# Designing a minibinder for a bacterial heme-binding protein

Target, a bacterial heme-binding protein: MTSVSLPSIDATTAQAAISAAANHAQALGQRMSIAVCDNAGLLKAFMRMDGASQISLGIAQDKAYTSAATGVPTHRWHDFIKDDAPLLHGIVHTPRLVVFGGGFPVVEKGAVIGAIGLSGGHYSQDMECARAALAAIGAASTD

Starting minibinder: DEIVEAYREAKAAGNLRATLRSVFRLVVLEGTEEAYRIAEESAPVFRGRDPLFSQIYESKVLKR

In silico complex, binder last:
Amino acid sequence: MTSVSLPSIDATTAQAAISAAANHAQALGQRMSIAVCDNAGLLKAFMRMDGASQISLGIAQDKAYTSAATGVPTHRWHDFIKDDAPLLHGIVHTPRLVVFGGGFPVVEKGAVIGAIGLSGGHYSQDMECARAALAAIGAASTD
Amino acid sequence: DEIVEAYREAKAAGNLRATLRSVFRLVVLEGTEEAYRIAEESAPVFRGRDPLFSQIYESKVLKR
Repeated sequence: MTSVSLPSIDATTAQAAISAAANHAQALGQRMSIAVCDNAGLLKAFMRMDGASQISLGIAQDKAYTSAATGVPTHRWHDFIKDDAPLLHGIVHTPRLVVFGGGFPVVEKGAVIGAIGLSGGHYSQDMECARAALAAIGAASTD
Repeated sequence: DEIVEAYREAKAAGNLRATLRSVFRLVVLEGTEEAYRIAEESAPVFRGRDPLFSQIYESKVLKR
């Protein structure tokens, strides 16, 4: 056998996460792009809310990608690197890597099965919407 | 520890991508001596091959 099995978020769950995030963003008065990627960081589902900025499309996808690729929520990077100036200033040159909040891995039994990324408000609002989405699909938030 | 278990399962399955991100999760989220030992165990595979691992390994694991 020359293959491995990898658990990955299914489309129905990805869609549910997006709907919950969008509902929370609307309750905050925000318009966001919402991306869910699979366990490989490939885009699984996406919504741009009406009125979400053009820049938010790429950022939401990059937050989801960063969280899937590293398994680390995007907001956890700053505190980890802030006292290492070469790393702090250099890490943003890693393609697609985002180190401000709004990206979270989707974790099941300790394994990353996908990730969600939101962009459109201040990153604290982006994080709120992501946490609402994770709660709606029964996933714990990695904080 | 669920992340340690995820690391061991991914490694045993030969899943390099899942192994690598479990290492990142251990080092960044937990930062324990076990996390650092696992990063050291992983270095022959990822050091020099993954730029983010290499930077974190040099800065946080070797220099701790």

All structures and changes in binding described here come from computation, not measurement.

## The contact face of the binder

Problem: How does a candidate with binder substitutions Glu2 to Arg, Ala13 to Asp, Asn15 to Tyr and Val28 to Ile fare?

Solution: It is predicted to weaken binding. Arg2 loses the hydrogen bond Glu2 makes to the backbone of target Gly110, a possible cause. The larger Ile28 finds only the target partners valine already has: Val72, Trp77 and Phe80.

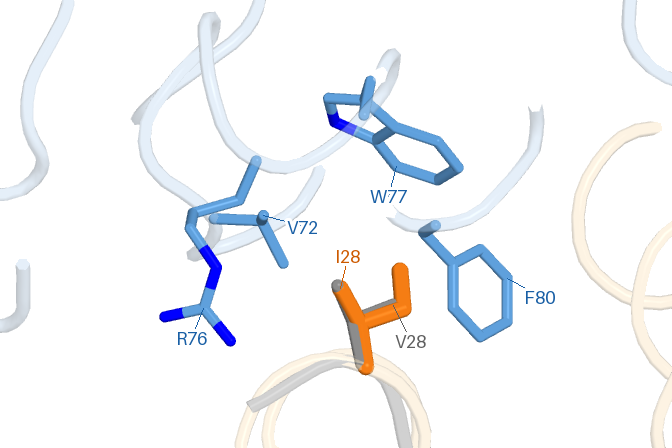
Val28 to Ile beside target Val72, Trp77 and Phe80, with the old side chain gray, the new orange and target residues blue. Dashes in these pictures mark polar contacts in a single prediction; a bond that most other predictions lack is treated as absent in the text.

Problem: What follows from Gln55 to Asn, Ile56 to Phe and Ser59 to Lys, all in helix 4?

Solution: This candidate comes out behind in the prediction. Lys59 hydrogen-bonds to the backbone of target Asp83, but position 56 loses target Trp77 and binder Leu52 loses target Ile91. The bulky ring may disrupt this hydrophobic packing.

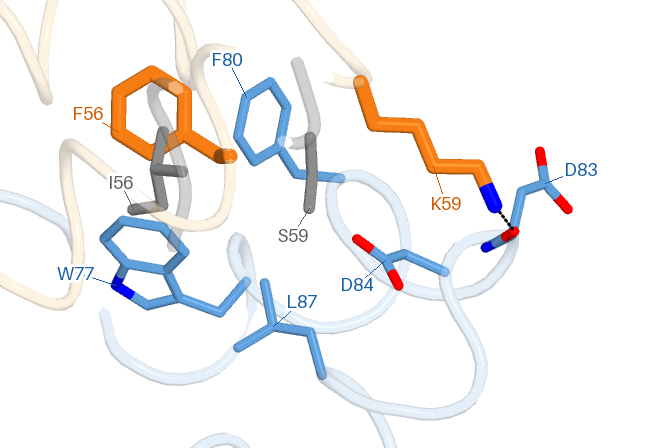
Ile56 to Phe and Ser59 to Lys near target Trp77, Phe80, Asp83 and Asp84.

Problem: What happens when helix 2 takes Arg21 to Leu, Arg25 to Tyr, Val28 to Trp and Leu29 to Gln?

Solution: Binding is predicted to weaken sharply, and no reliable complex emerges. Both arginines donate hydrogen bonds to the target backbone, which leucine cannot do. Tryptophan may also be too large for the space Val28 fills.

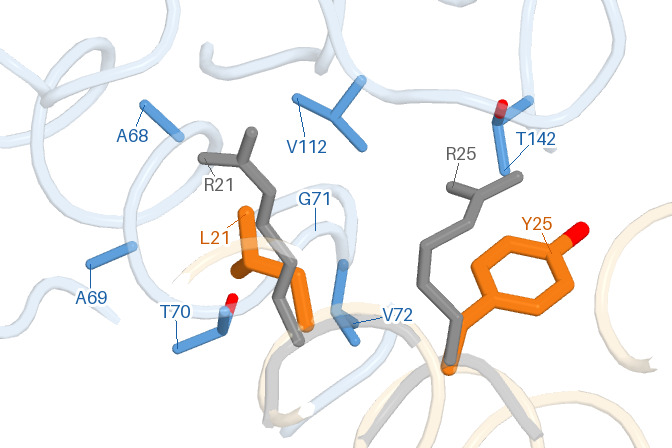
Arg25 to Tyr and Arg21 to Leu, laid onto the earlier pose, near target Ala68, Gly71 and Val112.

Problem: How do Arg21 to Tyr, Val27 to Pro and Gln55 to Glu perform together?

Solution: They come out far behind in the prediction, with the binder's placement uncertain. Tyrosine is unlikely to reproduce Arg21's bonds to the backbone of target Asn39, Ala68 and Val112. Proline may distort helix 2 where it meets target Phe80.

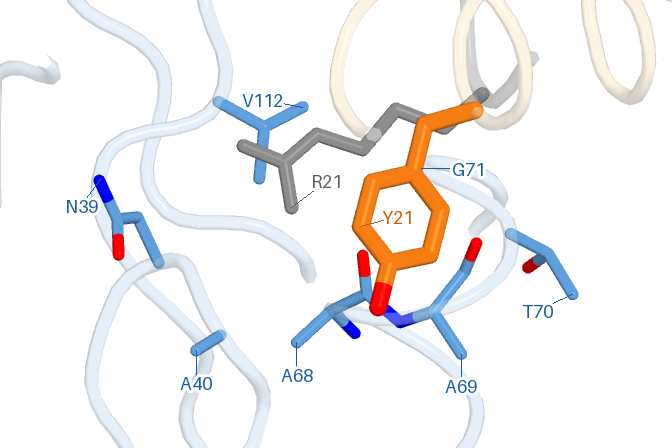
Arg21 to Tyr, laid onto the earlier pose, near target Asn39, Ala68 and Val112.

Problem: What is the effect of Arg17 to Ile, Arg25 to Ile and Lys60 to Val?

Solution: They are predicted to impair binding severely, leaving no dependable model of the complex. Arg25 and Lys60 hydrogen-bond to the backbone of target Gly71 and Phe80, respectively, and their hydrocarbon replacements cannot.

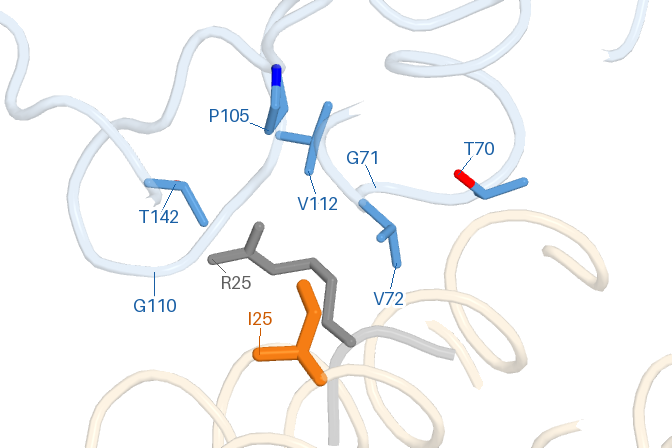
Arg25 to Ile, laid onto the earlier pose, near target Gly71, Val112 and Thr142.

Problem: How does a candidate with Glu2 to Gln, Ala6 to Gly, Arg17 to Met and Arg25 to Ser compare?

Solution: It is predicted to weaken binding. Ser25 keeps the hydrogen bond to target Gly71 but lacks arginine's packing against it. Gln2 loses the bond to target Gly110, and Met17 only grazes target Asn39 and Ala40.

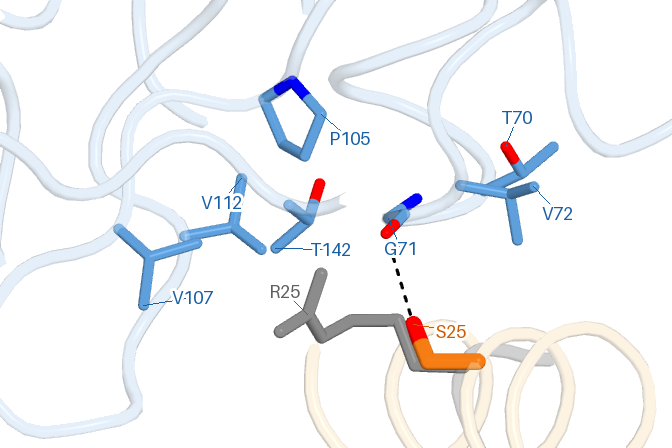
Arg25 to Ser near target Thr70, Gly71 and Val72.

## Positions 17, 21 and 59 and their neighbors

Problem: What do Arg17 to Met, Arg21 to Gln and Ser59 to Arg do together?

Solution: They are predicted to strengthen binding, and this candidate becomes the working design. Where serine scarcely reaches the target, Arg59 forms a salt bridge with its Asp84 and lies against its Pro86 and Leu87. Met17 now rests on target Leu6, Asn39 and Ala40. Gln21 makes fewer hydrogen bonds than arginine but keeps the one to target Ala68. The new charge pairing plausibly helps, though no substitution is tested alone.

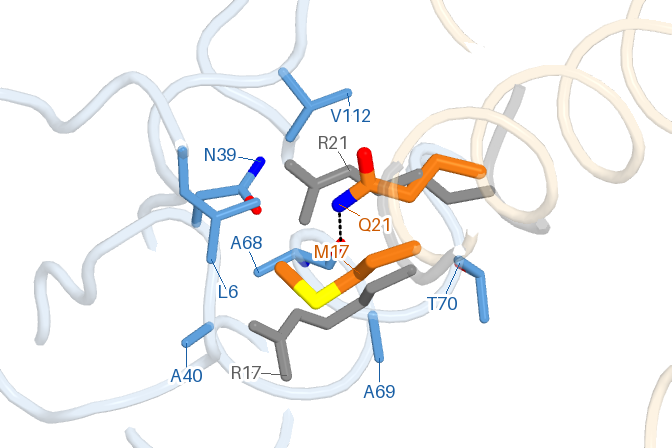
Arg21 to Gln and Arg17 to Met near target Leu6, Asn39, Ala40 and Ala68.

Problem: Where do Met17 to Gln, Gln21 to Lys, Ser42 to Ala and Arg59 to Glu leave the design?

Solution: It comes out behind in the prediction. Glu59 puts a negative charge beside target Asp84, probably turning attraction into repulsion, and Gln17 makes no lasting contact. Lys21 adds a bond to the backbone of target Asn39, apparently not enough to compensate.

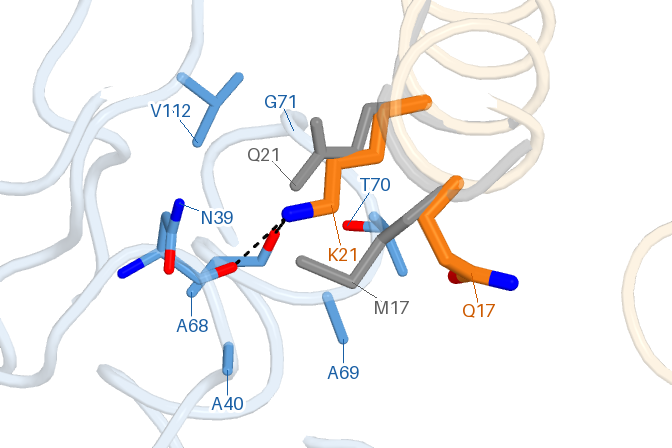
Gln21 to Lys and Met17 to Gln near target Asn39, Ala40 and Ala68.

Problem: How does the working design respond to Phe24 to Tyr, Val27 to Arg and Arg59 to Leu?

Solution: Binding is predicted to weaken greatly, and the modelled arrangement is unreliable. Leucine cannot form the salt bridge with target Asp84. The other substitutions add polar groups where the binder packs against target Thr70 and Phe80, which may also cost.

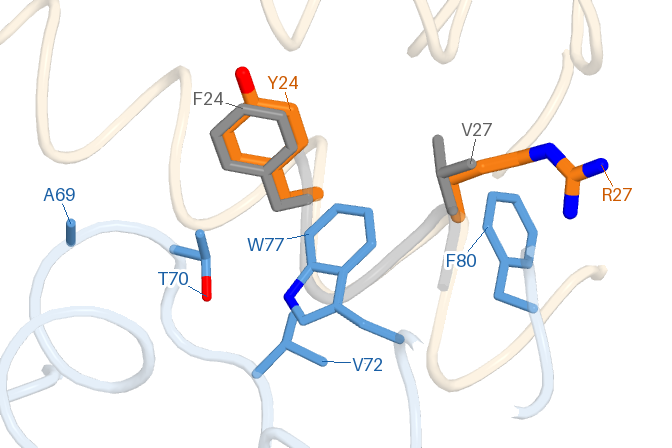
Phe24 to Tyr and Val27 to Arg near target Thr70, Trp77 and Phe80.

Problem: What about the conservative set Arg25 to Lys, Val28 to Ile and Leu52 to Ile?

Solution: These are predicted to impair binding. Lys25 keeps the charge but loses the hydrogen bond to target Gly71. Ile28 loses target Arg76, and Ile52 trades target Ile91 for Thr94. Shape seems to matter even among chemically similar residues.

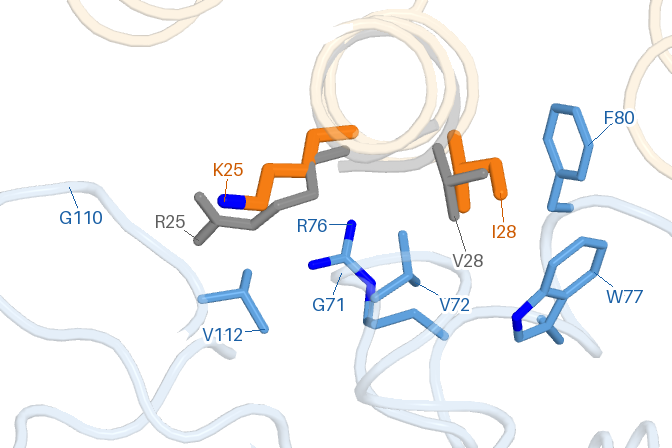
Arg25 to Lys and Val28 to Ile near target Gly71, Val72, Arg76 and Trp77.

Problem: What results from Glu2 to Gln, Leu29 to Met, Arg59 to Tyr and Lys60 to Tyr?

Solution: The prediction puts this candidate far behind. Met29 gains target Val72 and Pro73, and Tyr60 preserves lysine's contacts. However, Gln2 leaves target Gly110, and Tyr59 packs against target Pro86 and Leu87 without the salt bridge, suggesting that packing cannot replace charge there.

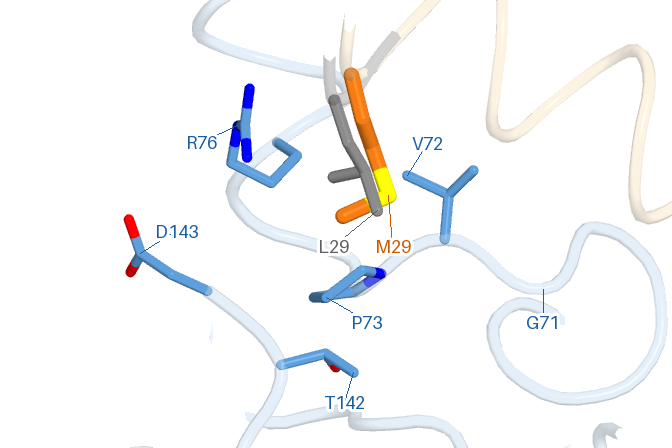
Leu29 to Met near target Val72, Pro73, Arg76 and Thr142.

## Helices 2 and 4 and the binder's N-terminus

Problem: How do Ala18 to Gly, Ser54 to Thr, Gln55 to Leu and Ile56 to Val fare?

Solution: Together they are predicted to improve binding, and all carry forward into the working design. Leu55 settles against target Leu87, Gly90 and Ile91, a nonpolar patch that glutamine only brushes. The smaller Val56 gives up target Leu87 but keeps Trp77 and Phe80. Binder Phe24 and Leu52 also gain target Trp77 and Leu97, respectively. Better hydrophobic fit is a likely explanation, although Gly18 and Thr54, which make no steady target contact, could contribute indirectly.

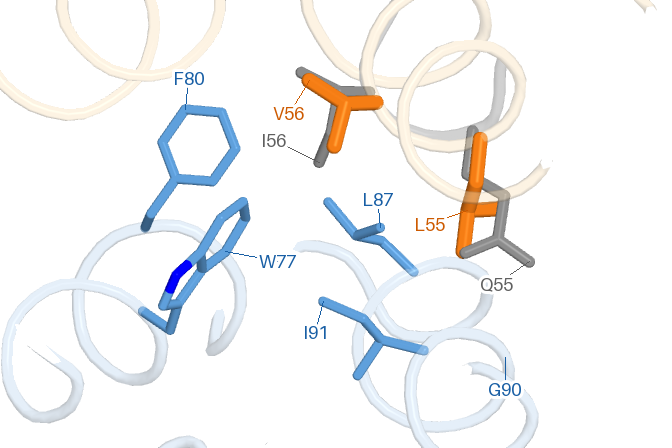
Ile56 to Val and Gln55 to Leu near target Trp77, Phe80, Leu87 and Ile91.

Problem: What comes of Ala6 to Leu, Ala13 to Phe and Arg25 to Leu?

Solution: They are predicted to impair binding drastically, with no trustworthy placement of the binder. Leucine cannot supply the hydrogen bonds Arg25 now makes to target Gly71 and Thr142. Enlarging Ala6 may also crowd target Gly110.

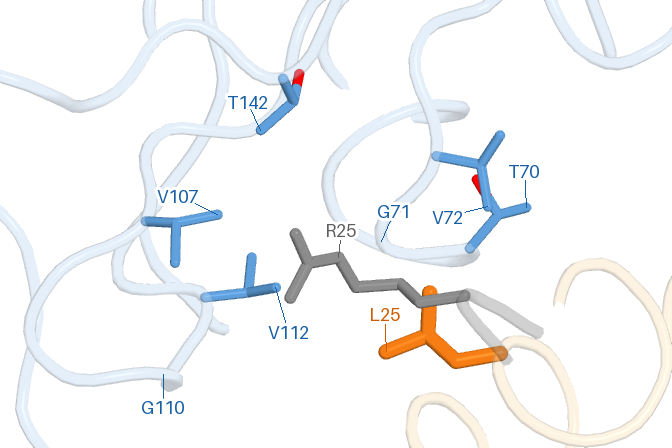
Arg25 to Leu near target Gly71, Val112 and Thr142.

Problem: How does a candidate with Glu2 to Asp, Arg25 to Gln, Val27 to Thr and Leu29 to Phe do?

Solution: It comes out behind in the prediction. Gln25 keeps the bond to target Gly71 but misses Thr142. The shorter Asp2 loses target Gly110, and the more polar Thr27 hardly meets target Phe80. Phe29 adds target Val72 and Pro73, seemingly without offsetting those losses.

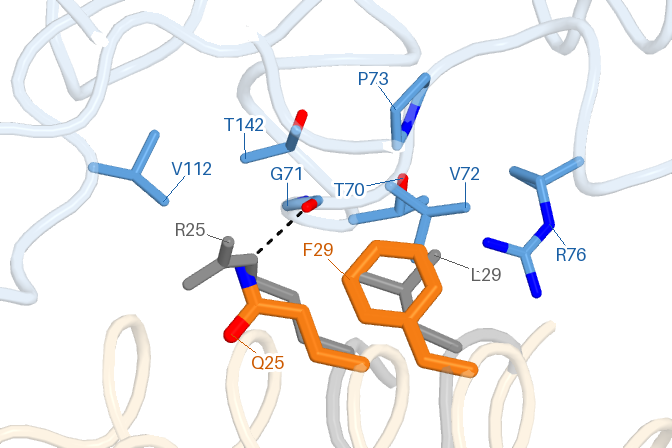
Arg25 to Gln and Leu29 to Phe near target Gly71, Pro73, Arg76 and Thr142.

Problem: What is the outcome of Glu2 to Val, Leu52 to Phe and Arg59 to Ala?

Solution: Binding is predicted to weaken substantially. Ala59 loses target Asp84 and Pro86, again removing the salt bridge, while Val2 stays on target Gly110. Phe52 adds target Thr70, but binder Leu55 loses target Ile91, perhaps displaced by the ring.

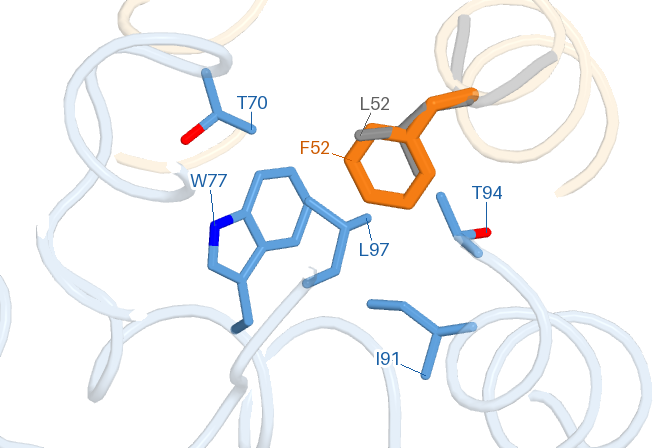
Leu52 to Phe near target Thr70, Trp77, Ile91 and Leu97.

Problem: What do Glu2 to Ile, Gln21 to Ser, Val27 to Ala and Leu29 to Ile bring?

Solution: This candidate is predicted to weaken binding. Ser21 appears too short for the bonds glutamine makes in the working design to the backbone of target Asn39 and Ala68. Binder Arg25 also loses its bond to target Gly71. The other substituted positions keep their partners.

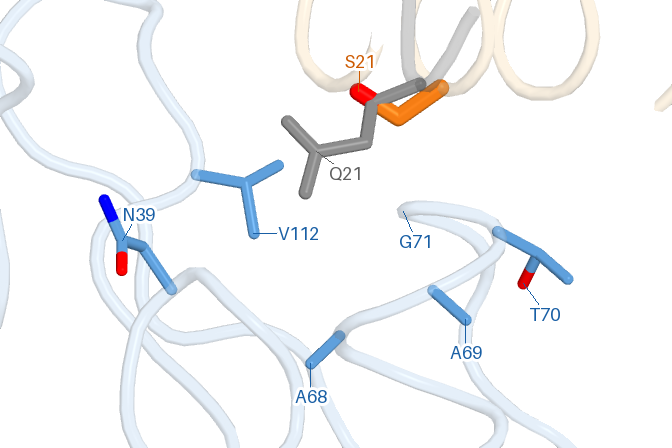
Gln21 to Ser near target Asn39, Ala68 and Val112.

Problem: How do Glu2 to Ile, Ala13 to Gly, Phe24 to Leu and Leu55 to Phe compare?

Solution: They come out well behind in the prediction. Leu24 loses target Trp77, and Phe55 keeps target Leu87 but loses Gly90 and Ile91. Both replacements are hydrophobic, which suggests that these sites also need the matching shape.

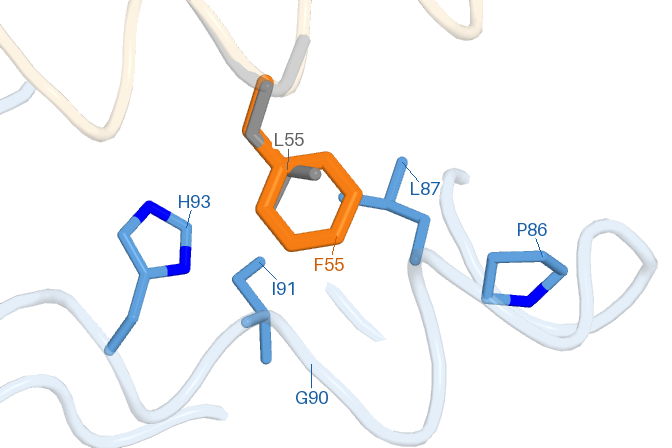
Leu55 to Phe near target Leu87, Gly90 and Ile91.

Problem: What happens with Phe24 to Ile, Arg25 to Tyr, Leu29 to Ile and Val56 to Ala?

Solution: They are predicted to impair binding heavily, and the model settles on no convincing complex. Shrinking Phe24 and Val56 probably thins the packing around target Trp77, while tyrosine may be unable to mimic Arg25's hydrogen bonds.

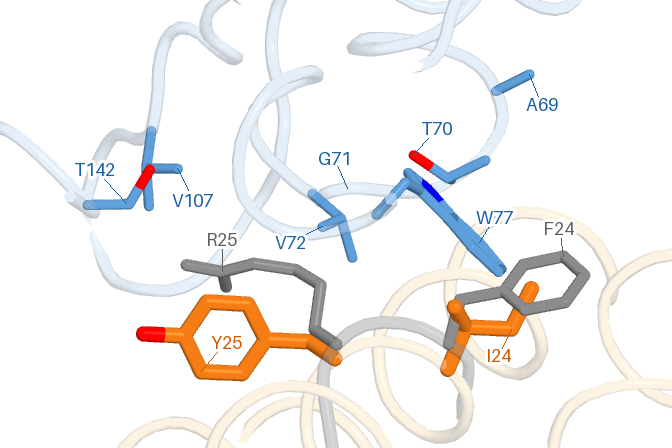
Arg25 to Tyr and Phe24 to Ile near target Thr70, Gly71, Trp77 and Thr142.

## The interface as a whole

The best design carries Arg17 to Met, Ala18 to Gly, Arg21 to Gln, Ser54 to Thr, Gln55 to Leu, Ile56 to Val and Ser59 to Arg. It comes out far ahead of the start in the prediction, with a confidently modelled interface.

Final sequence: DEIVEAYREAKAAGNLMGTLQSVFRLVVLEGTEEAYRIAEESAPVFRGRDPLFTLVYERKVLKR

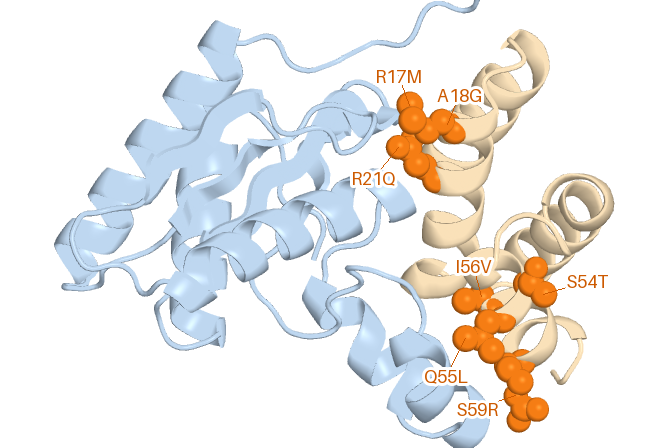
The whole final complex, with the target pale blue, the binder pale orange and side chains that differ from the start as orange spheres.

Because substitutions come in groups, preferences at single positions are inferences. The predictions favor a closely fitted hydrophobic center: binder Phe24, Val27, Val28, Leu52 and Val56 around target Trp77 and Phe80, with Leu55 against target Leu87, Gly90 and Ile91.

Around that center, they favor polar side chains with enough reach: Gln21 for the backbone of target Asn39 and Ala68, Arg25 for target Gly71 and Thr142, and Arg59 for the charge of target Asp84. Binder Lys60 adds a bond to the backbone of target Phe80, while Met17 and Leu29 pack at the edges.

The predictions argue against replacing Arg25, putting aromatic or purely nonpolar residues at position 21, removing the positive charge at 59, shrinking Phe24, or fitting aromatic rings into positions 28, 52, 55 or 56.